# Fitting a helical minibinder to a YceI family protein

A lone tryptophan sat on a loop of our target, a YceI family protein from Rhodococcus. It belonged to a site that combined hydrophobic loop residues, a short helix bearing arginines and a histidine, and a pair of acidic side chains.

The target sequence: MTEYSLDPATAELRFRARGLWGALPVSGNFGQASGRLTLQKEATGTIEIRIDAASVDTGNTLRDRHLRAEDFLHTSVFPTITFLGDVSSARGGFRLTGLLTVRGRAVPHTLEVTSSEDGQTIIGLASTTIDLNSFDIFPPLRMTRRDVRLTLRGSFRSE

The starting minibinder, 73 residues long: MNTEEKIASIFKLGIRLIKEAKDPKIKKIYVYFTIPIAILINDAYGEMLSKDPELPALVDEIFDLESEFLKSQ

Modelled complex:
């Protein structure tokens, strides 16, 4: 059993969405995250990732304020976005099967991770799409499209 | 009017419309049009919005009105 910790400085947690009824691309990042990866022989294990929801940053302070509010992330009540899952081997990396929790709603989700290993470090890269409505996020007046693209990258370092 | 005064007028109008609306459906429309307008103005004039003597207080009031509206539902 080998334990790895996410290096927060390497974490890149980007999202892309569309506002103004599709007319406006919006992109952003979550600036604070931690994580733990536990691997057993045969490349099975568990992963836990925690993201500070209030760390959302779109480069627009008023948009960020709105995203932290009740209609979206409601970060004063739900401060943490989490993924808790099982790790299995897959071509080119890992498959993560677990629960993604956003705004206090846990939703089954599978991530296909491309990975590489450099000594005591595992670098992972994944892309996925989530549906805001699955997390009880219903953008007012339907101004933000439901689909949000996530691109996730990070380095996990062994103890 | 200069740009700062035009922006202040837009925000003051939004605030007035939200406060005066009696019908929750109409109030919702005013809230959720005023917020995106402020966000778009912040894309174009963010430094001015943050540094002007009047505009930050108007922005805070707009977001306070959104918060009050949500609590009333």

All structures and outcomes here were computed rather than measured, with each change judged from its predicted interface.

The binder began with its second and third helices against the site. In each round, a script added mutations to the best design so far.

## 1. L40A and E66V

The L40A, E66V variant was predicted to bind the target worse than the starting design. On helix 2, binder L40 had rested against target L20, a contact that alanine did not keep. On helix 3, valine removed an acid close to target D71, but also gave up a hydrogen bond to target H66. Binder I39 lost touch with that histidine too. Either mutation could have been responsible, and neither was kept.

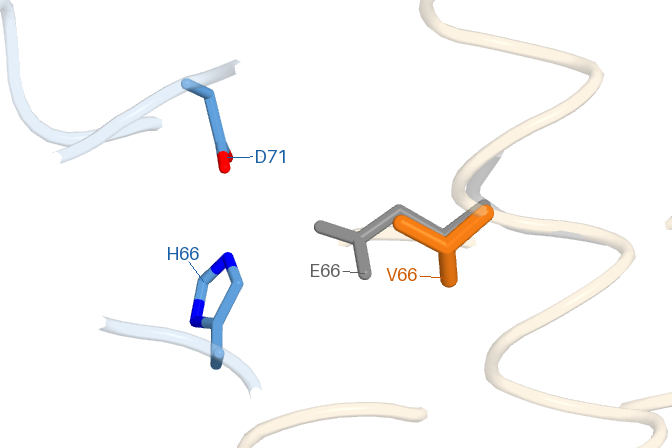
E66V beside target H66 and D71, with the old side chain gray, the new one orange and target residues blue. The close-ups each come from a single predicted structure, whose polar contacts are dashed; only those that persist from model to model count as bonds in the text.

## 2. Y32T, D60F and F63Y

Let's talk about Y32T, D60F and F63Y. Together they hurt predicted binding. On helix 2, binder Y32 had hydrogen-bonded to target D71 and leaned on target P140 and L141, whereas threonine made no lasting contact. On helix 3, D60F traded a salt bridge to target R65 for packing against target L62, R65 and H66. Binder F63 had touched those same residues, but its replacement kept only the histidine. The binder also took a different pose, making the cause hard to assign.

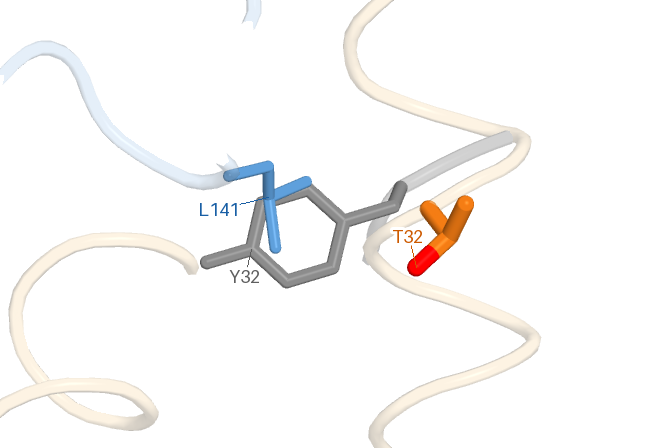
Y32T near target L141, with the old binder laid onto the new pose.

## 3. N2S, S9F and L70K

The thing to know about N2S, S9F and L70K is that they strengthened the modelled interaction. Binder positions 2, in a loop, and 9, in helix 1, had no stable contact with the target before or after. On helix 3, lysine at 70 lay against target E70 and D71 as leucine had, and added a salt bridge to the latter.

Lysine's long hydrocarbon stem and positive tip plausibly suited this acidic loop, although the other mutations may have contributed. All three were carried forward, despite lost packing between binder Y32 and target D71, and between binder L40 and target L20.

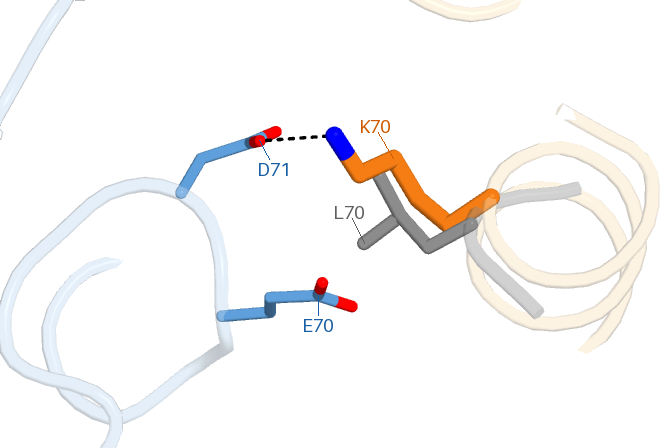
L70K beside target E70 and D71.

## 4. I35S, D43H and E66H

The I35S, D43H, E66H variant was predicted to bind far worse than the best design so far. On helix 2, binder I35 had pressed against target H66, while serine merely grazed target M143. D43H exchanged a hydrogen bond to target N60 and a salt bridge to target R63 for contact with target L24. E66H lost the hydrogen bond to target H66 and met target P140 and L141 instead.

The pose shifted, and binder F33 came away from target W21 and L141. The lost polar links may have helped hold the helices in register.

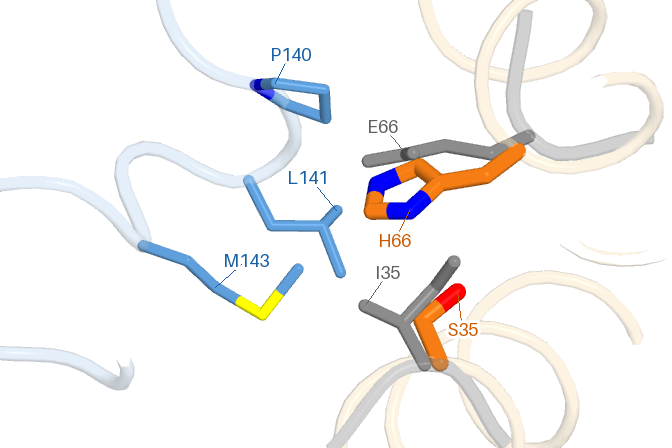
E66H and I35S with target P140, L141 and M143, the old binder laid onto the new pose.

## 5. Y32L, A38E and D60Y

Let's turn to Y32L, A38E and D60Y. They hurt predicted binding badly, and the binder could no longer be placed reliably. Leucine could not supply binder Y32's hydrogen bond to target D71, nor tyrosine binder D60's salt bridge to target R65. A38E put a charge on helix 2 where alanine had just brushed the hydrophobic target L62. Any of these might have mattered.

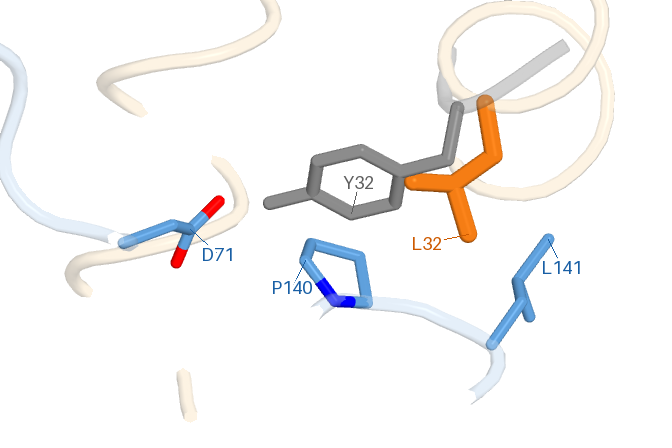
Y32L with target D71, P140 and L141, the variant laid onto the earlier design's pose.

## 6. K28L, D43N and F63V

The point about K28L, D43N and F63V is that they greatly weakened the computed interaction, leaving the pose uncertain. Binder K28, on helix 2, had only skimmed target L141. Asparagine at 43 kept roughly the shape of aspartate but lacked the charge that had paired with target R63. Valine at 63 was much smaller than the ring that had covered target L62, R65 and H66. Lost charge and lost bulk were both reasonable suspects.

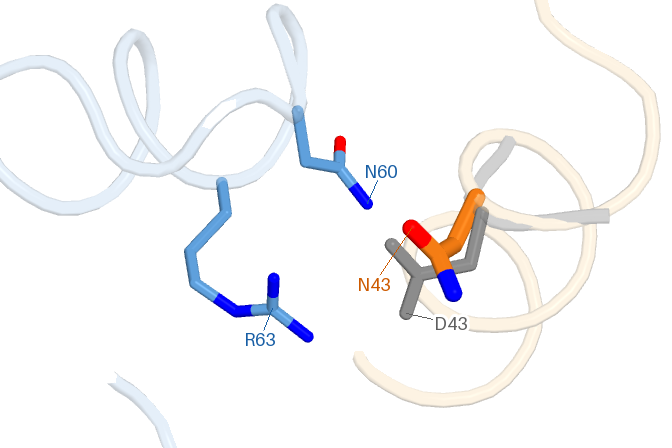
D43N with target N60 and R63, the variant laid onto the earlier design's pose.

## 7. I39S, N42V and D60Q

The I39S, N42V, D60Q variant was expected to bind far worse, and it yielded no trustworthy pose. On helix 2, binder I39 had nestled among target L62, R63 and H66, while binder N42 had hydrogen-bonded to target N60 and T61. Serine offered little hydrophobic surface, valine no polar group, and glutamine at 60 no charge for target R65. Several holds on the target's helix probably went at once.

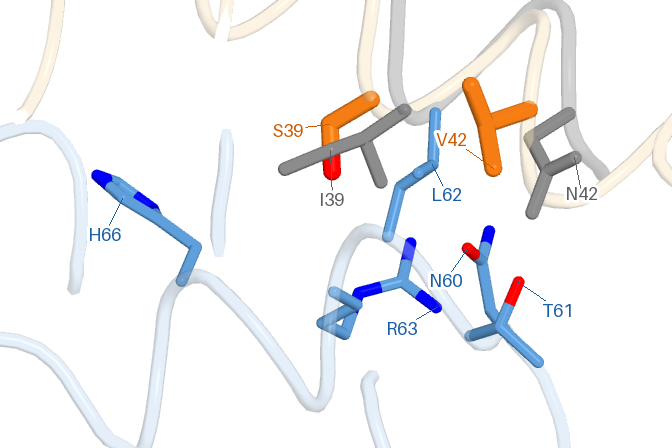
N42V and I39S with target N60, T61, L62, R63 and H66, the variant laid onto the earlier design's pose.

## 8. V31I and P36E

Let's talk about V31I and P36E, both on helix 2. They helped predicted binding, and both were carried forward. Neither residue at binder position 31 made a consistent target contact. At 36, glutamate kept proline's contact with target M143 and also reached target L20. Elsewhere, binder Y32 gained contact with target H66, binder E66 lost its hydrogen bond to that histidine, and binder F63 left target L62.

The glutamate formed no salt bridge. Its longer stem may have helped, as may removing a proline from a helix, but neither mutation was tested alone.

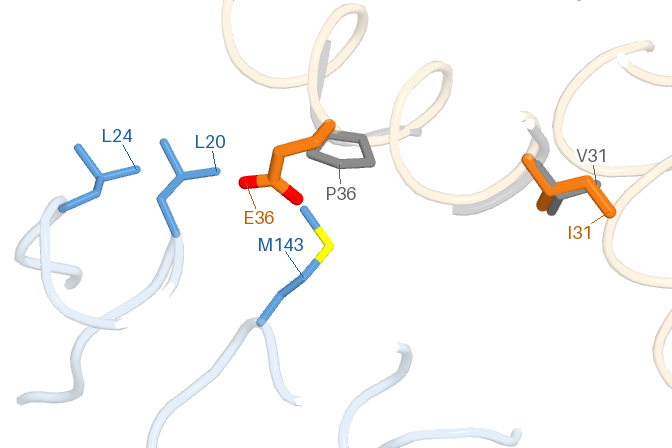
P36E and V31I with target L20, L24 and M143.

## 9. F33Q, E36Q and N42Q

The thing to know about F33Q, E36Q and N42Q is that they weakened the modelled interaction. On helix 2, glutamine at 33 lost the ring's contacts with target W21 and L141. At 36 it touched target L20 and M143 as before. At 42 it kept the hydrogen bond to target T61 but not the one to target N60. Perhaps the extra carbon misplaced that amide, though this round could not separate the three effects.

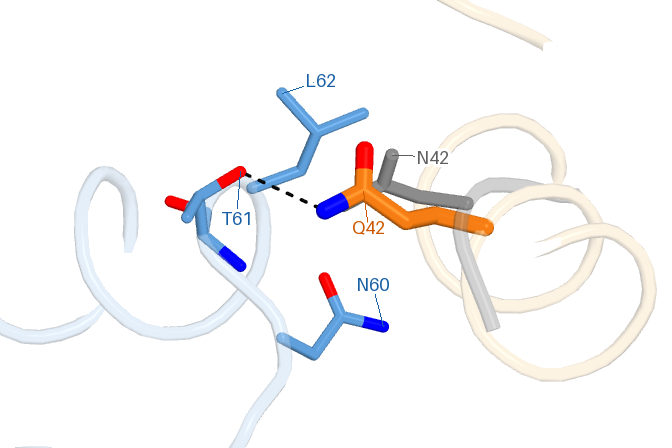
N42Q beside target N60, T61 and L62.

## 10. I39Y

The I39Y variant was predicted to bind far worse. Yet tyrosine retained the backbone hydrogen bond to target N60 and the packing against target L62, R63 and H66. It even added a hydrogen bond to that histidine, as did binder E66.

The losses lay elsewhere. Binder D43 lost its salt bridge to target R63, binder F33 its contact with target L141, and binder K70 its contact with target E70. The larger ring may have propped the surfaces apart, so that a local gain came at the expense of the wider interface.

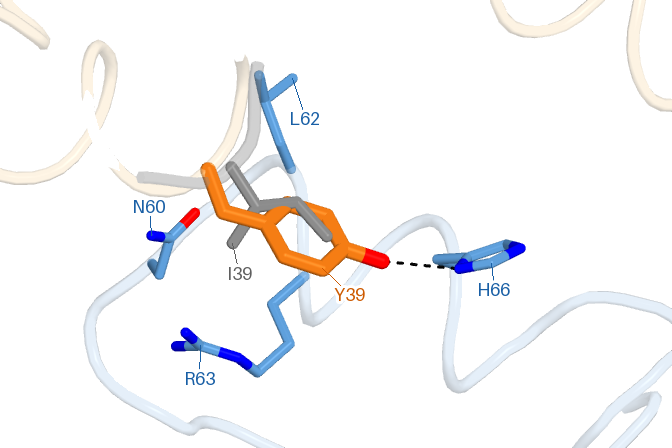
I39Y among target N60, L62, R63 and H66.

## 11. E66K

Let's look at E66K. It helped predicted binding and was carried forward. Binder E66 had held a negative charge close to target D71, and lysine turned that likely repulsion into a salt bridge. Binder Y32 also regained its packing against the same aspartate. Because the mutation came alone, the gain belonged to it, and complementary charge was the simplest explanation.

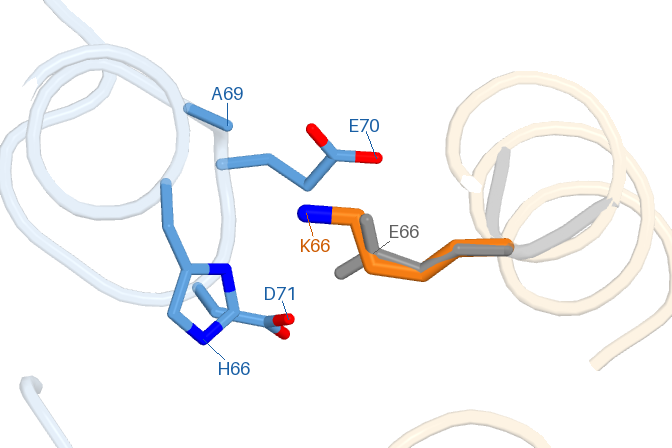
E66K with target H66, A69, E70 and D71.

## 12. E36L and F63Y

The point about E36L and F63Y is that they weakened the computed interaction. Leucine at binder position 36 met target L20 and M143 just as glutamate had. Tyrosine at 63 stayed against target R65 but lost phenylalanine's contact with target H66. That loss suggested a cost at 63, while leucine's own effect remained unknown.

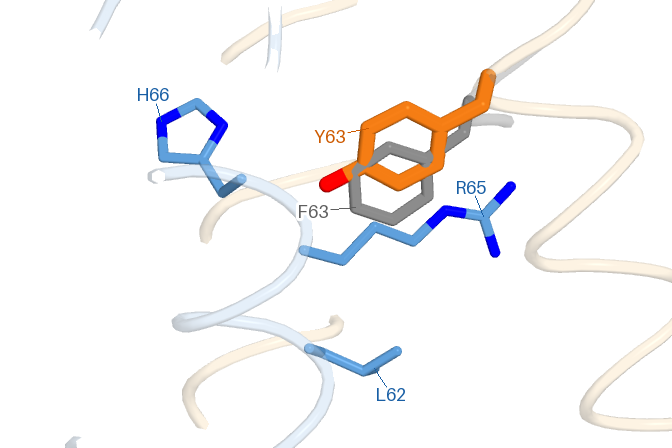
F63Y with target L62, R65 and H66.

## 13. F33V

The F33V variant was predicted to bind about as well as the best design so far, and was not adopted. Binder F33 had lain against target L141 and the tryptophan, W21, whereas valine held no regular contact. The contacts did not explain the unchanged outcome, so the ring apparently contributed less than its position suggested.

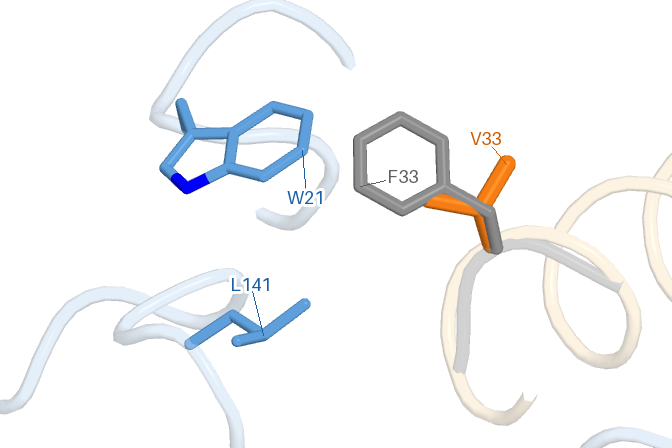
F33V beside target W21 and L141.

## 14. F33D and I39E

Let's consider F33D and I39E. They hurt predicted binding severely, and no dependable pose emerged. Both put an acid where a hydrophobic side chain had met the target: binder F33 at target W21 and L141, and binder I39 at target L62, R63 and H66. The cost of stripping water from those charges was a plausible cause. Earlier rounds pointed toward position 39, but tolerance of valine at 33 did not imply tolerance of aspartate.

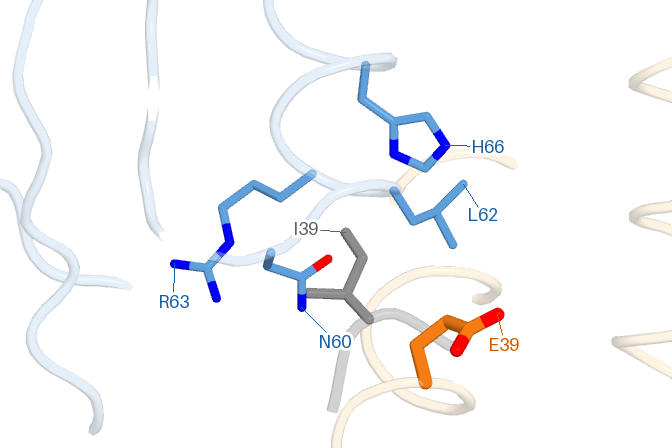
I39E with target N60, L62, R63 and H66.

## 15. Y32I, I35K and K66N

The thing to know about Y32I, I35K and K66N is that they weakened the modelled interaction. Isoleucine at 32 touched target P140 and L141, but lost the hydrogen bond to target D71 and the contact with target H66. Lysine at 35 stayed against that histidine and added a hydrogen bond to it. Asparagine at 66 gave up the salt bridge to target D71, and binder K28 and I29 parted from target L141. Losing those polar links to the aspartate probably outweighed the new bond.

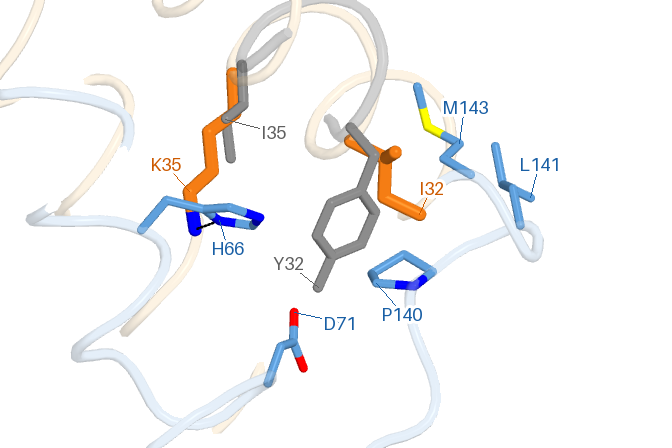
Y32I and I35K with target H66, D71, P140, L141 and M143.

## 16. F63Y

The F63Y variant was expected to bind worse. As in round 12, tyrosine remained against target R65 and let go of target H66, but this time no other mutation was involved. One added hydroxyl was enough, perhaps because its need for room or water moved the ring.

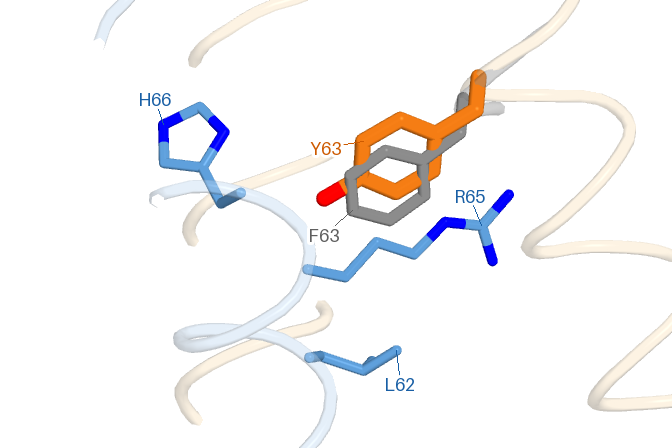
F63Y beside target L62, R65 and H66.

## 17. S67K and K70L

Let's talk about S67K and K70L, both on helix 3. They left predicted binding about the same and were not kept. Binder S67 had grazed target E70, and lysine there found no lasting partner. Leucine at 70 still lay against target E70 and D71, without the salt bridge. Binder K66 gained packing against that aspartate and may have made a second lysine dispensable. Alternatively, the bridge from position 70 may never have explained round 3.

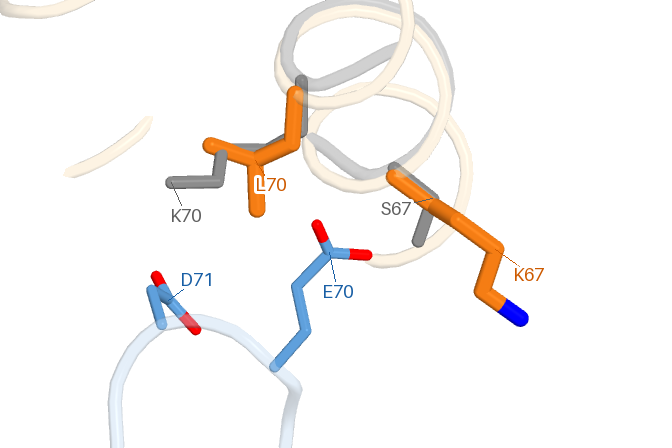
K70L and S67K beside target E70 and D71.

## The resulting design and what the predictions favored

The best design overall came from round 11 and carried N2S, S9F, V31I, P36E, E66K and L70K. It was predicted to bind far better than the start, with a confidently modelled interface.

Its sequence: MSTEEKIAFIFKLGIRLIKEAKDPKIKKIYIYFTIEIAILINDAYGEMLSKDPELPALVDEIFDLKSEFKKSQ

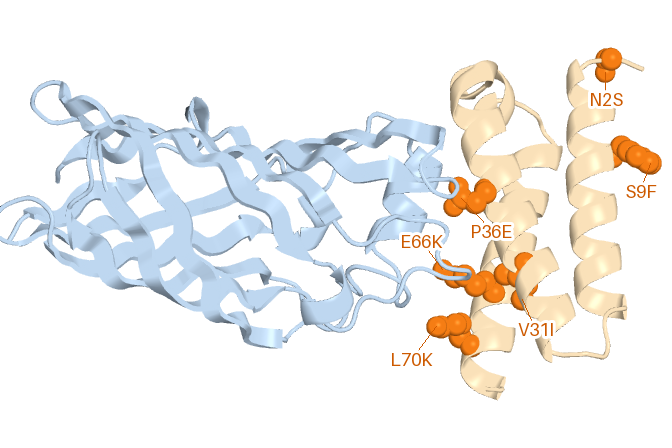
The whole final complex, with the target pale blue, the binder pale orange and side chains that differ from the start as orange spheres.

Against the target's helix, the predictions favored closely fitted hydrophobic side chains: isoleucine at binder position 39 and phenylalanine at 63. Tyrosine alone lowered predicted binding at either, sharply so at 39. Facing target D71, they favored lysine over glutamate at binder position 66.

Less directly, since the evidence came from combined mutations, they favored keeping binder Y32 for target D71, binder I35 for target H66, binder N42 for target N60 and T61, and the binder's acids D43 and D60 for target R63 and R65. Glutamate in place of proline at binder position 36 was favored together with V31I. There was some latitude at 33, which accepted valine, and at 70, which accepted leucine alongside S67K.

Above all, the predictions argued against an acid facing the target's acidic loop, against removing several polar links at once, and against changing the size or polarity of the side chains fitted to its helix at binder positions 39 and 63.